# A helical minibinder on the surface of TsaE

The surface covered by this binder combined parts of two helices with neighboring loops, setting aliphatic and aromatic side chains among polar groups. It belonged to the tRNA threonylcarbamoyladenosine biosynthesis protein TsaE from the Patescibacteria group. All structures and effects on binding described here were computed, and none was tested by experiment.

Target sequence: MKIISRSLAETEKFAQDFVAKLIPKKDEATLVALSGELGSGKTTFVQCVARTLGVQENITSPTFVIMKKFSIFNFQFSNLYHLDAYRLERGEELAKLGLEEIVAEPRNLIFLEWPENVKNVLPKDIPKISFEFIDENTRKIVL

Starting binder: SSSSSSSLSESEKEILKKILAIIFEKVMDIFEEIRKELGMDDEEAEEIKYEIQYAFNVLSIKINNN

Predicted starting complex, target first:
């Protein structure tokens, strides 16, 4: 599925529809890979998802700290994790941060930017959203 | 009906989301009893569970946006 977003409001609507369709898994977290160039809309999408789930904090990419956790009070999920593997060459650093435990918890929703850098520790067949910069106000979003 | 709308406080949103979660679990329990009585196969049951979950997700989002 392809979506052209021409405004923050359109990205927010897409994020709301995306969250509405999420079904928590019984035995593991929901992990979503986000790919695309710098400035392509990955972090903005995570912000929109977080607001949809009731997170009040401003969200920025955790490029230096790799992982940020946001507690949410939501019937679908209890925690939102925002991961950024931009600086990583392999997934062992995520493992040291407790990735195995985080992925094992069904109440966790996880968004991972730059998944290509850590493929060696990712579950098989995770959903991927691709983002393309078109112009200042326009992004292409592919599921 | 009021002519002016008021937004929900964060504590009111929290209470409504707790109520919604309890209702969701009860609805899913009732559905499992019904599917057994009807002899519903797994594929049909999963489609209906998806629709139930989707409806509750939409309600939760409306609570957050209110």
């Amino acid at each position: 599925m392809k979506i052209i977003s021409r405004s923050l409001a359109e990205t927010e609507k897409f994020a709301q529809d995306f969250v509405a369709k999420l079904i928590p898994k019984k035995d593991e977290a929901t992990l979503v890979a986000l790919s695309g160039e710098l400035g392509s809309g990955k972090t903005t999408f995570v912000q929109c998802v977080a607001r949809t789930l009731g997170v009040q904090e401003n969200i920025t990419s955790p490029t230096f700290v790799i992982m940020k956790k946001f507690s949410i009070f939501n019937f679908q999920f209890s925690n939102l994790y925002h991961l950024d593997a931009y600086r990583l060459e392999r997934g062992e650093e995520l493992a040291k941060l407790g990735l195995e435990e985080i992925v094992a918890e069904p109440r966790n929703l996880i968004f991972l930017e730059w998944p290509e850098n850590v493929k060696n520790v990712l579950p098989k067949d995770i959903p991927k959203i691709s983002f393309e910069f078109i112009d200042e106000n326009t992004r292409k979003i592919v599921l | 009906s009021s002519s002016s709308s008021s937004s929900l406080s964060e504590s009111e949103k929290e209470i409504l989301k707790k109520i919604l979660a309890i209702i969701f679990e009860k609805v899913m329990d009732i559905f499992e009893e019904i599917r057994k009585e009807l002899g519903m196969d797994d594929e049909e049951a999963e489609e209906i569970k998806y629709e139930i979950q989707y409806a509750f997700n939409v309600l939760s989002i409306k609570i957050n946006n209110n």

On the target, Q16, V19, A20, K21 and T52 lay in helices, while L22, I23, P24, G54, Q56 and F73 through Q76 lay in loops. The binder had 66 residues and two helices, and began without a reliably modeled position on TsaE. Each variant was compared with the parent sequence, the best design up to that point.

## E14R, A21L, Q53M and F56W

The variant with E14R, A21L, Q53M and F56W was inferior by the score. It reversed a charge and enlarged an alanine in the first helix, and placed methionine and tryptophan in the second. Neither design docked convincingly, so contacts offered no explanation, and the swaps were dropped.

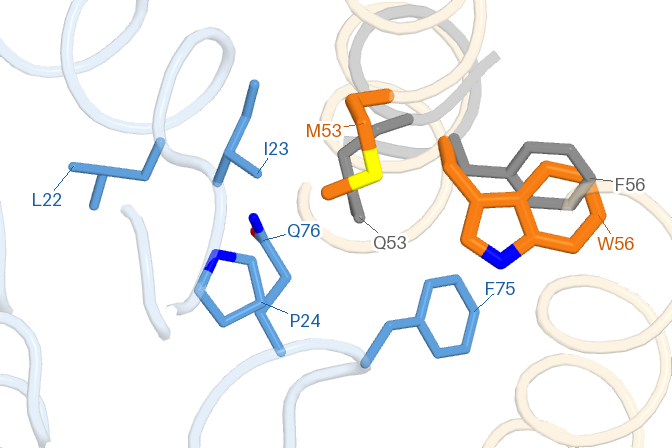
Binder swaps Q53M and F56W appear near target I23, P24, F75 and Q76, with old side chains gray, new ones orange and target residues blue. Each close-up shows one of several predicted models, with close polar atoms joined by dashes; the text follows the consensus of the predictions, so the two can differ.

## L38K

L38K left the score about the same. Exchanging leucine for a charged side chain in the first helix left the binder's placement uncertain, and the parent sequence stayed.

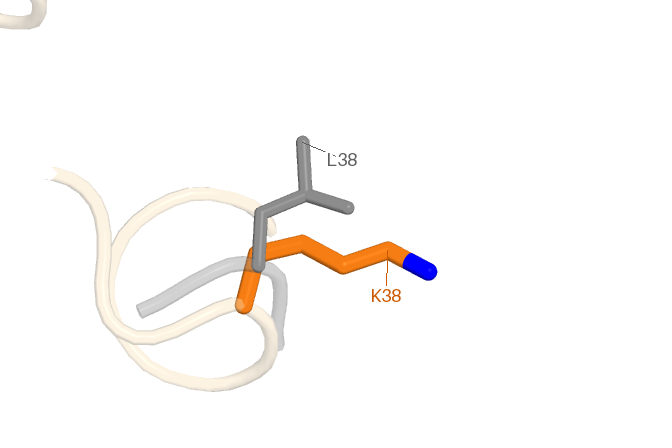
L38K is shown with the old binder laid onto the new pose and no target residue close enough to draw.

## N64D

The calculation disfavored N64D, which was discarded. An amide in the second helix became a negatively charged carboxylate, but without a dependable pose the cause remained unclear.

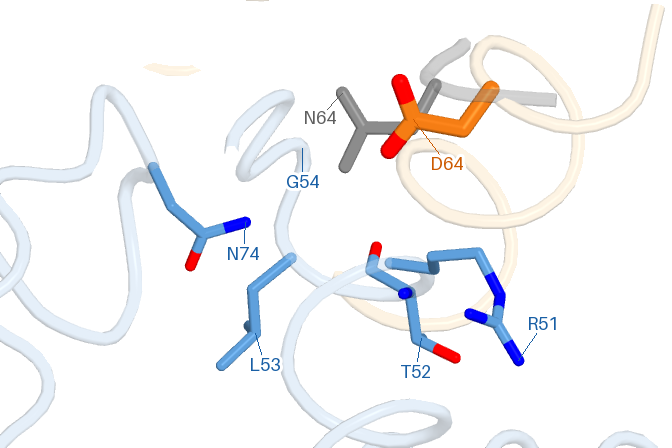
Binder swap N64D appears near target R51, T52, G54 and N74.

## D41S

With D41S, the binder was about as likely to bind as before, by the model. Removing this loop charge established no clear interface and was not adopted.

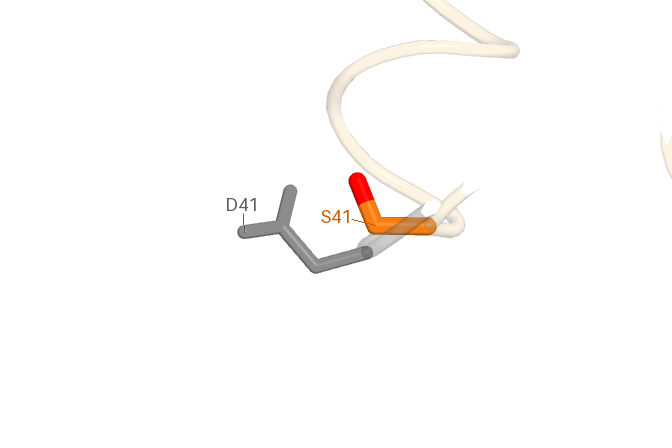
D41S is shown with no target residue near enough to include.

## Q53H

Q53H was expected to enhance affinity greatly. The binder now took a defined position, with H53 in its second helix resting against target I23 and P24 and hydrogen bonding to target Q76. Glutamine can also form hydrogen bonds, so histidine's advantage probably lay in combining that ability with a flat, rigid ring. This variant became the parent sequence.

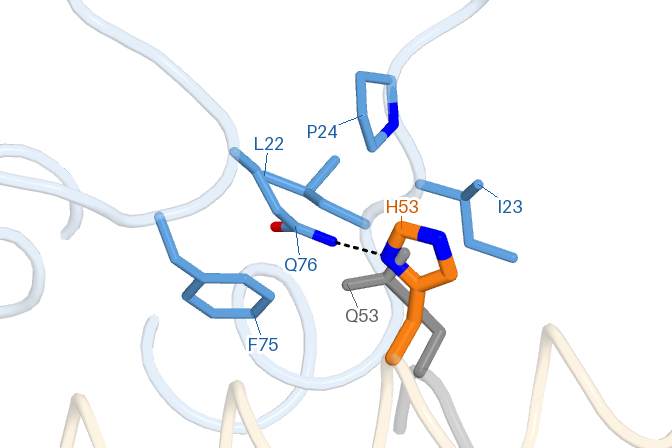
Binder swap Q53H appears beside target I23, P24 and Q76.

## H53K, F56L and I61N

Together, H53K, F56L and I61N were far inferior by the score and were rejected. The defined pose disappeared. Besides losing histidine, the binder gave up the F56 ring that had met target F75, and a polar amide replaced I61, which had covered target Q16, V19, A20 and T52. Any of these could have mattered.

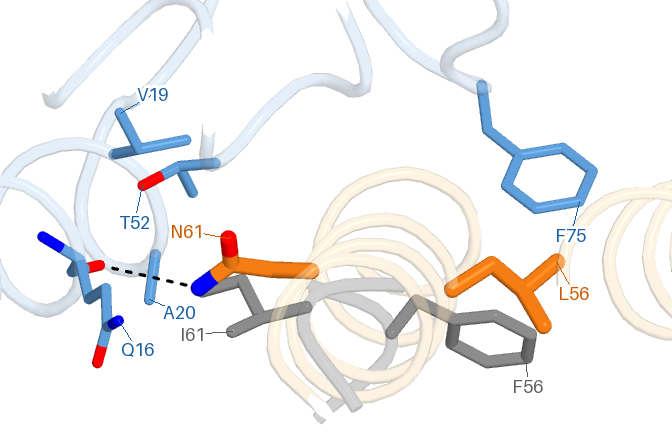
Binder swaps I61N and F56L appear with target Q16, V19, A20, T52 and F75.

## E10T, F56D, N57I and I61Q

The combination of E10T, F56D, N57I and I61Q was much less likely to bind, by the model, and was set aside. Binder E10 had only grazed target Q56, but N57 had hydrogen bonded to target Q76 and the backbone of target V19, A20 and L22. Isoleucine's side chain could not make those bonds, while binder positions 56 and 61 lost hydrophobic character. No reliable pose remained.

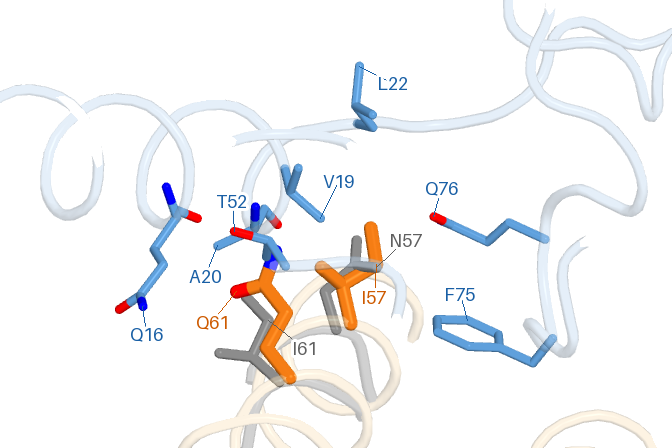
The variant is laid onto the earlier design's pose, showing N57I and I61Q near target V19, A20, L22, T52 and Q76.

## E10G, F24Y, H53S and I61L

The calculation strongly disfavored E10G, F24Y, H53S and I61L, and the parent sequence stood. Glycine can loosen a helix, serine lacked histidine's ring, and tyrosine added a hydroxyl where binder F24 had touched target F75. Docking became uncertain, though the conservative I61L could not be judged separately.

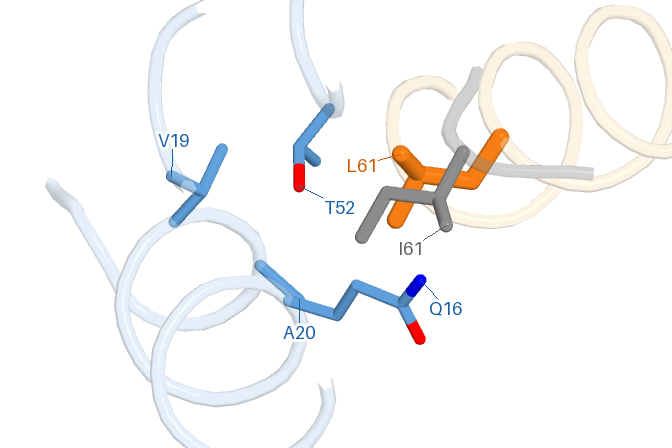
Binder swap I61L appears near target Q16, V19, A20 and T52.

## N57F

N57F alone was expected to reduce affinity sharply and was not kept. The model could no longer place the binder with confidence. Asparagine had fitted against target A20 and F75 while bonding to the target backbone and Q76; a bulky, nonpolar ring probably suited neither that space nor those partners.

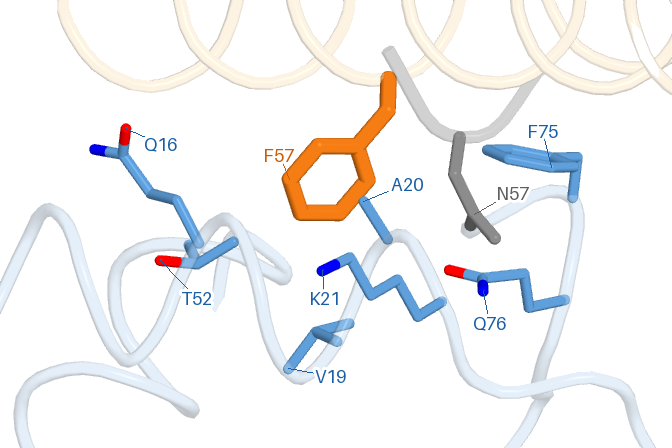
Binder swap N57F appears among target V19, A20, F75 and Q76.

## K17L, D41S, K62A and N65V

The variant carrying K17L, D41S, K62A and N65V was superior by the score, and all four swaps were carried forward. Binder K17 had only brushed target G54 and F73, whereas L17 packed against F73, a plausible hydrophobic gain. Binder V65 lightly touched target T52 as well as Q16, which N65 had already grazed. Positions 41 and 62 made no lasting target contact, and no single swap could be credited.

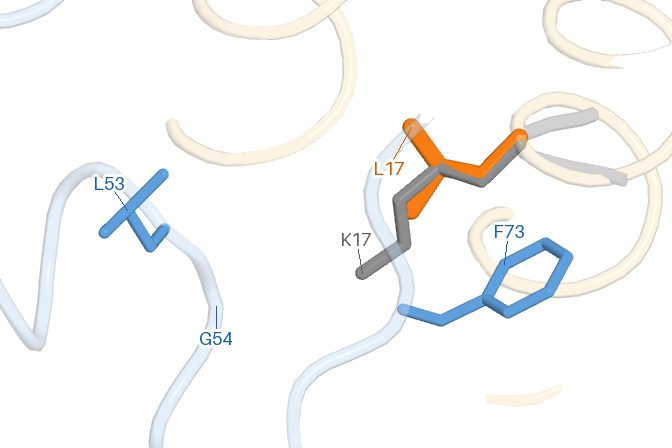
Binder swap K17L appears beside target L53, G54 and F73.

## L17F, Y50L, Y54E and F56Y

With L17F, Y50L, Y54E and F56Y, binding became far less likely, by the model, and the variant was abandoned. Binder Y50 had lain against target I23, and Y54 against target A20 and K21. Both rings were removed, while the side chains facing target F73 and F75 grew. The pose was lost, even though glutamate might in principle have paired with target K21.

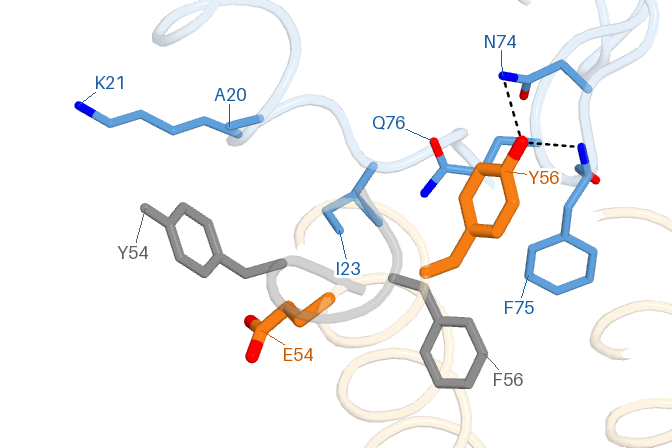
Binder swaps F56Y and Y54E appear near target A20, K21, I23 and F75.

## E10D, L17F, Y54E and N57A

E10D, L17F, Y54E and N57A were heavily disfavored by the calculation and went no further. This variant also lacked a credible pose. It repeated two swaps from the preceding one, shortened the binder side chain touching target Q56, and removed the N57 amide, whose hydrogen bonds alanine could not replace.

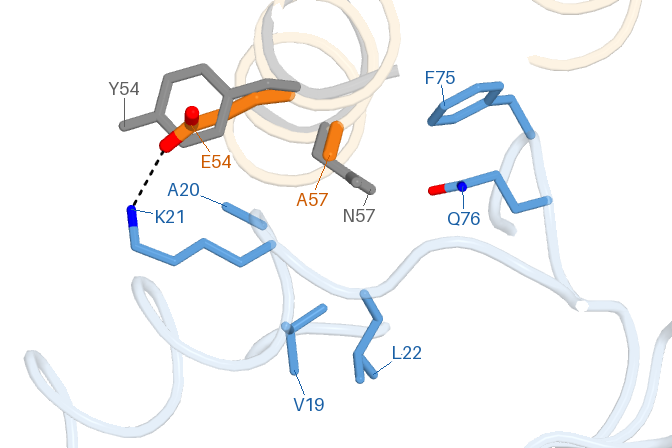
Binder swaps N57A and Y54E appear with target V19, A20, K21, L22 and Q76.

## K18M, A21S, F24H and Y50L

The set K18M, A21S, F24H and Y50L proved far inferior by the score and was dropped. Binder A21 and F24 had both packed against target F75, and making them more polar may have spoiled that nonpolar contact. However, binder K18 had touched target F73 and Y50 had touched target I23, so the loss of a defined pose had several possible sources.

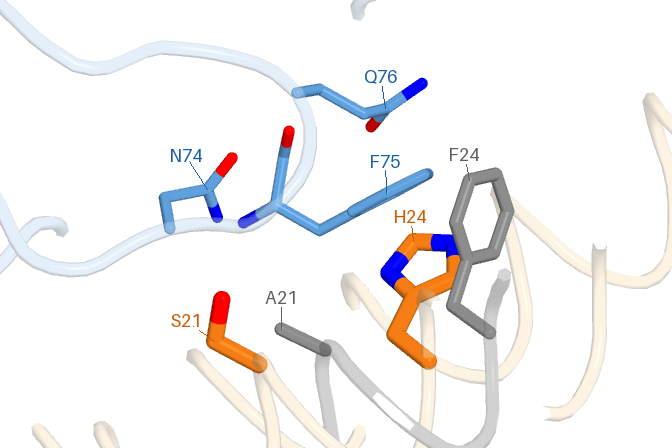
Binder swaps A21S and F24H appear near target N74, F75 and Q76.

## S60A

S60A was expected to reduce affinity substantially, so serine stayed. Alanine still touched target F75, but elsewhere binder H53 lost its contact with target P24 and its hydrogen bond to target Q76, and binder N57 lost its bond to the target V19 backbone. The hydroxyl may have helped hold this geometry, although the contacts did not reveal how.

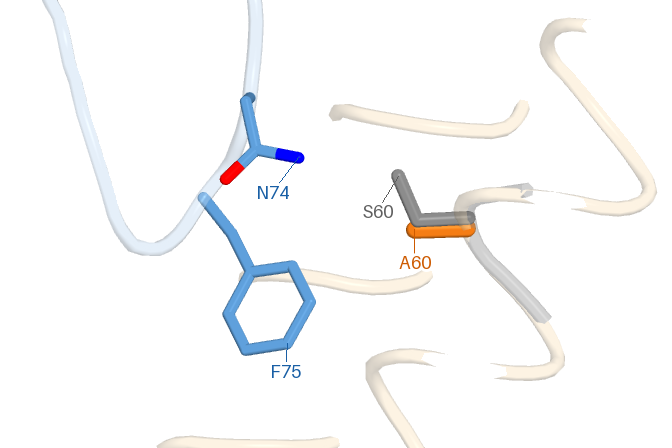
Binder swap S60A appears beside target N74 and F75.

## S4P, E10L and L38K

The calculation favored S4P, E10L and L38K, which together formed the new parent sequence. Leucine at binder position 10 packed against target Q56 as glutamate had, perhaps with a smaller cost for shedding water. Neither the loop position 4 nor position 38 held a steady target contact before or after. The contacts therefore left the gain largely unexplained.

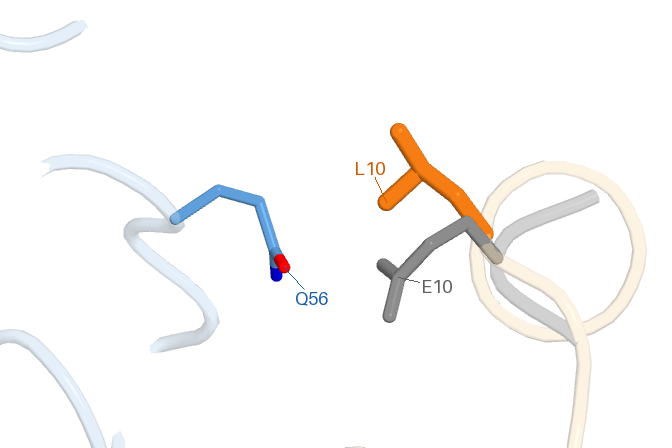
Binder swap E10L appears next to target Q56.

## E14D, F24L and I61Q

The variant with E14D, F24L and I61Q was much less likely to bind, by the model, and was rejected. It shortened binder E14, which had reached target F73, removed a ring from beside target F75, and put an amide against the largely nonpolar patch around target V19 and A20. Its placement was no longer reliable.

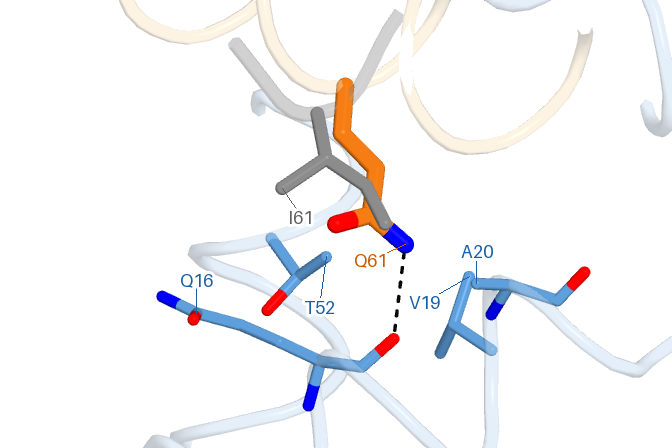
Binder swap I61Q appears near target Q16, V19, A20 and T52.

## L10I, E14D and N57Q

L10I, E14D and N57Q were markedly inferior by the score and were not retained. Binder I10 scarcely reached target Q56, and D14 lost hold of target F73. Binder Q57 kept a hydrogen bond to target Q76 and gained one to N74, but lost all those to the target backbone, suggesting that its amide reached too far. Binder A21 also stopped packing against target F75, as did H53 against target Q76.

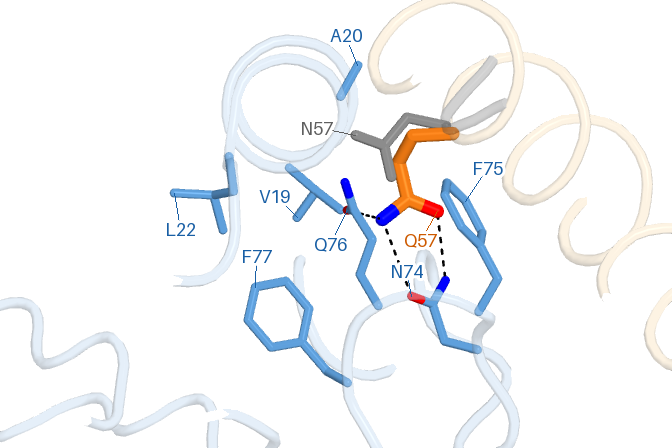
Binder swap N57Q appears among target V19, A20, L22, N74 and Q76.

## What the predictions favored on TsaE

The best design combined S4P, E10L, K17L, L38K, D41S, Q53H, K62A and N65V. It was far superior to the starting binder by the score and had a confidently modeled interface.

Final binder: SSSPSSSLSLSEKEILLKILAIIFEKVMDIFEEIRKEKGMSDEEAEEIKYEIHYAFNVLSIAINVN

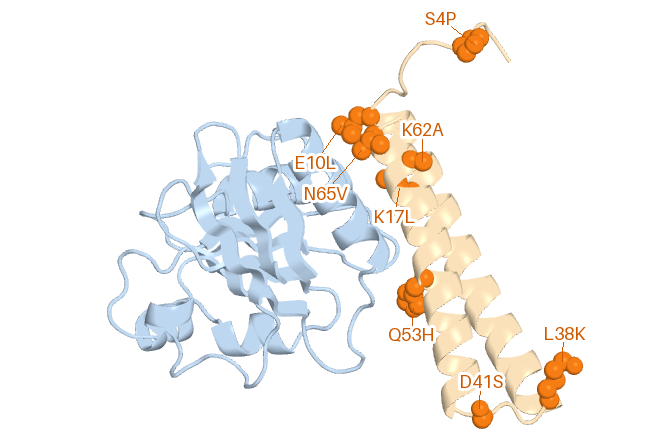
The whole final complex shows the target in pale blue, the binder in pale orange and side chains that differ from the start as orange spheres.

The strongest evidence concerned the binder's second helix. The predictions favored histidine at 53 against target I23, P24 and Q76, a short asparagine amide at 57 for the target backbone, and serine at 60 beside target F75.

Around this core, the favored design enclosed target F75 with binder A21, F24 and F56, and met target F73 with binder E14 and L17. Binder L10 touched target Q56, and binder Y50 and Y54 covered target I23, A20 and K21. Binder I61 lay on the patch around target V19, while binder N64 hydrogen bonded to the target T52 backbone. These preferences were less certain, since they rested mostly on contacts and grouped swaps.

The predictions argued against a bulky ring at binder position 57 and against removing the hydroxyl at 60. More tentatively, they discouraged replacing H53, stripping the contacting aromatic rings, shortening E14, or placing polar side chains at binder positions 21, 24, 56 and 61.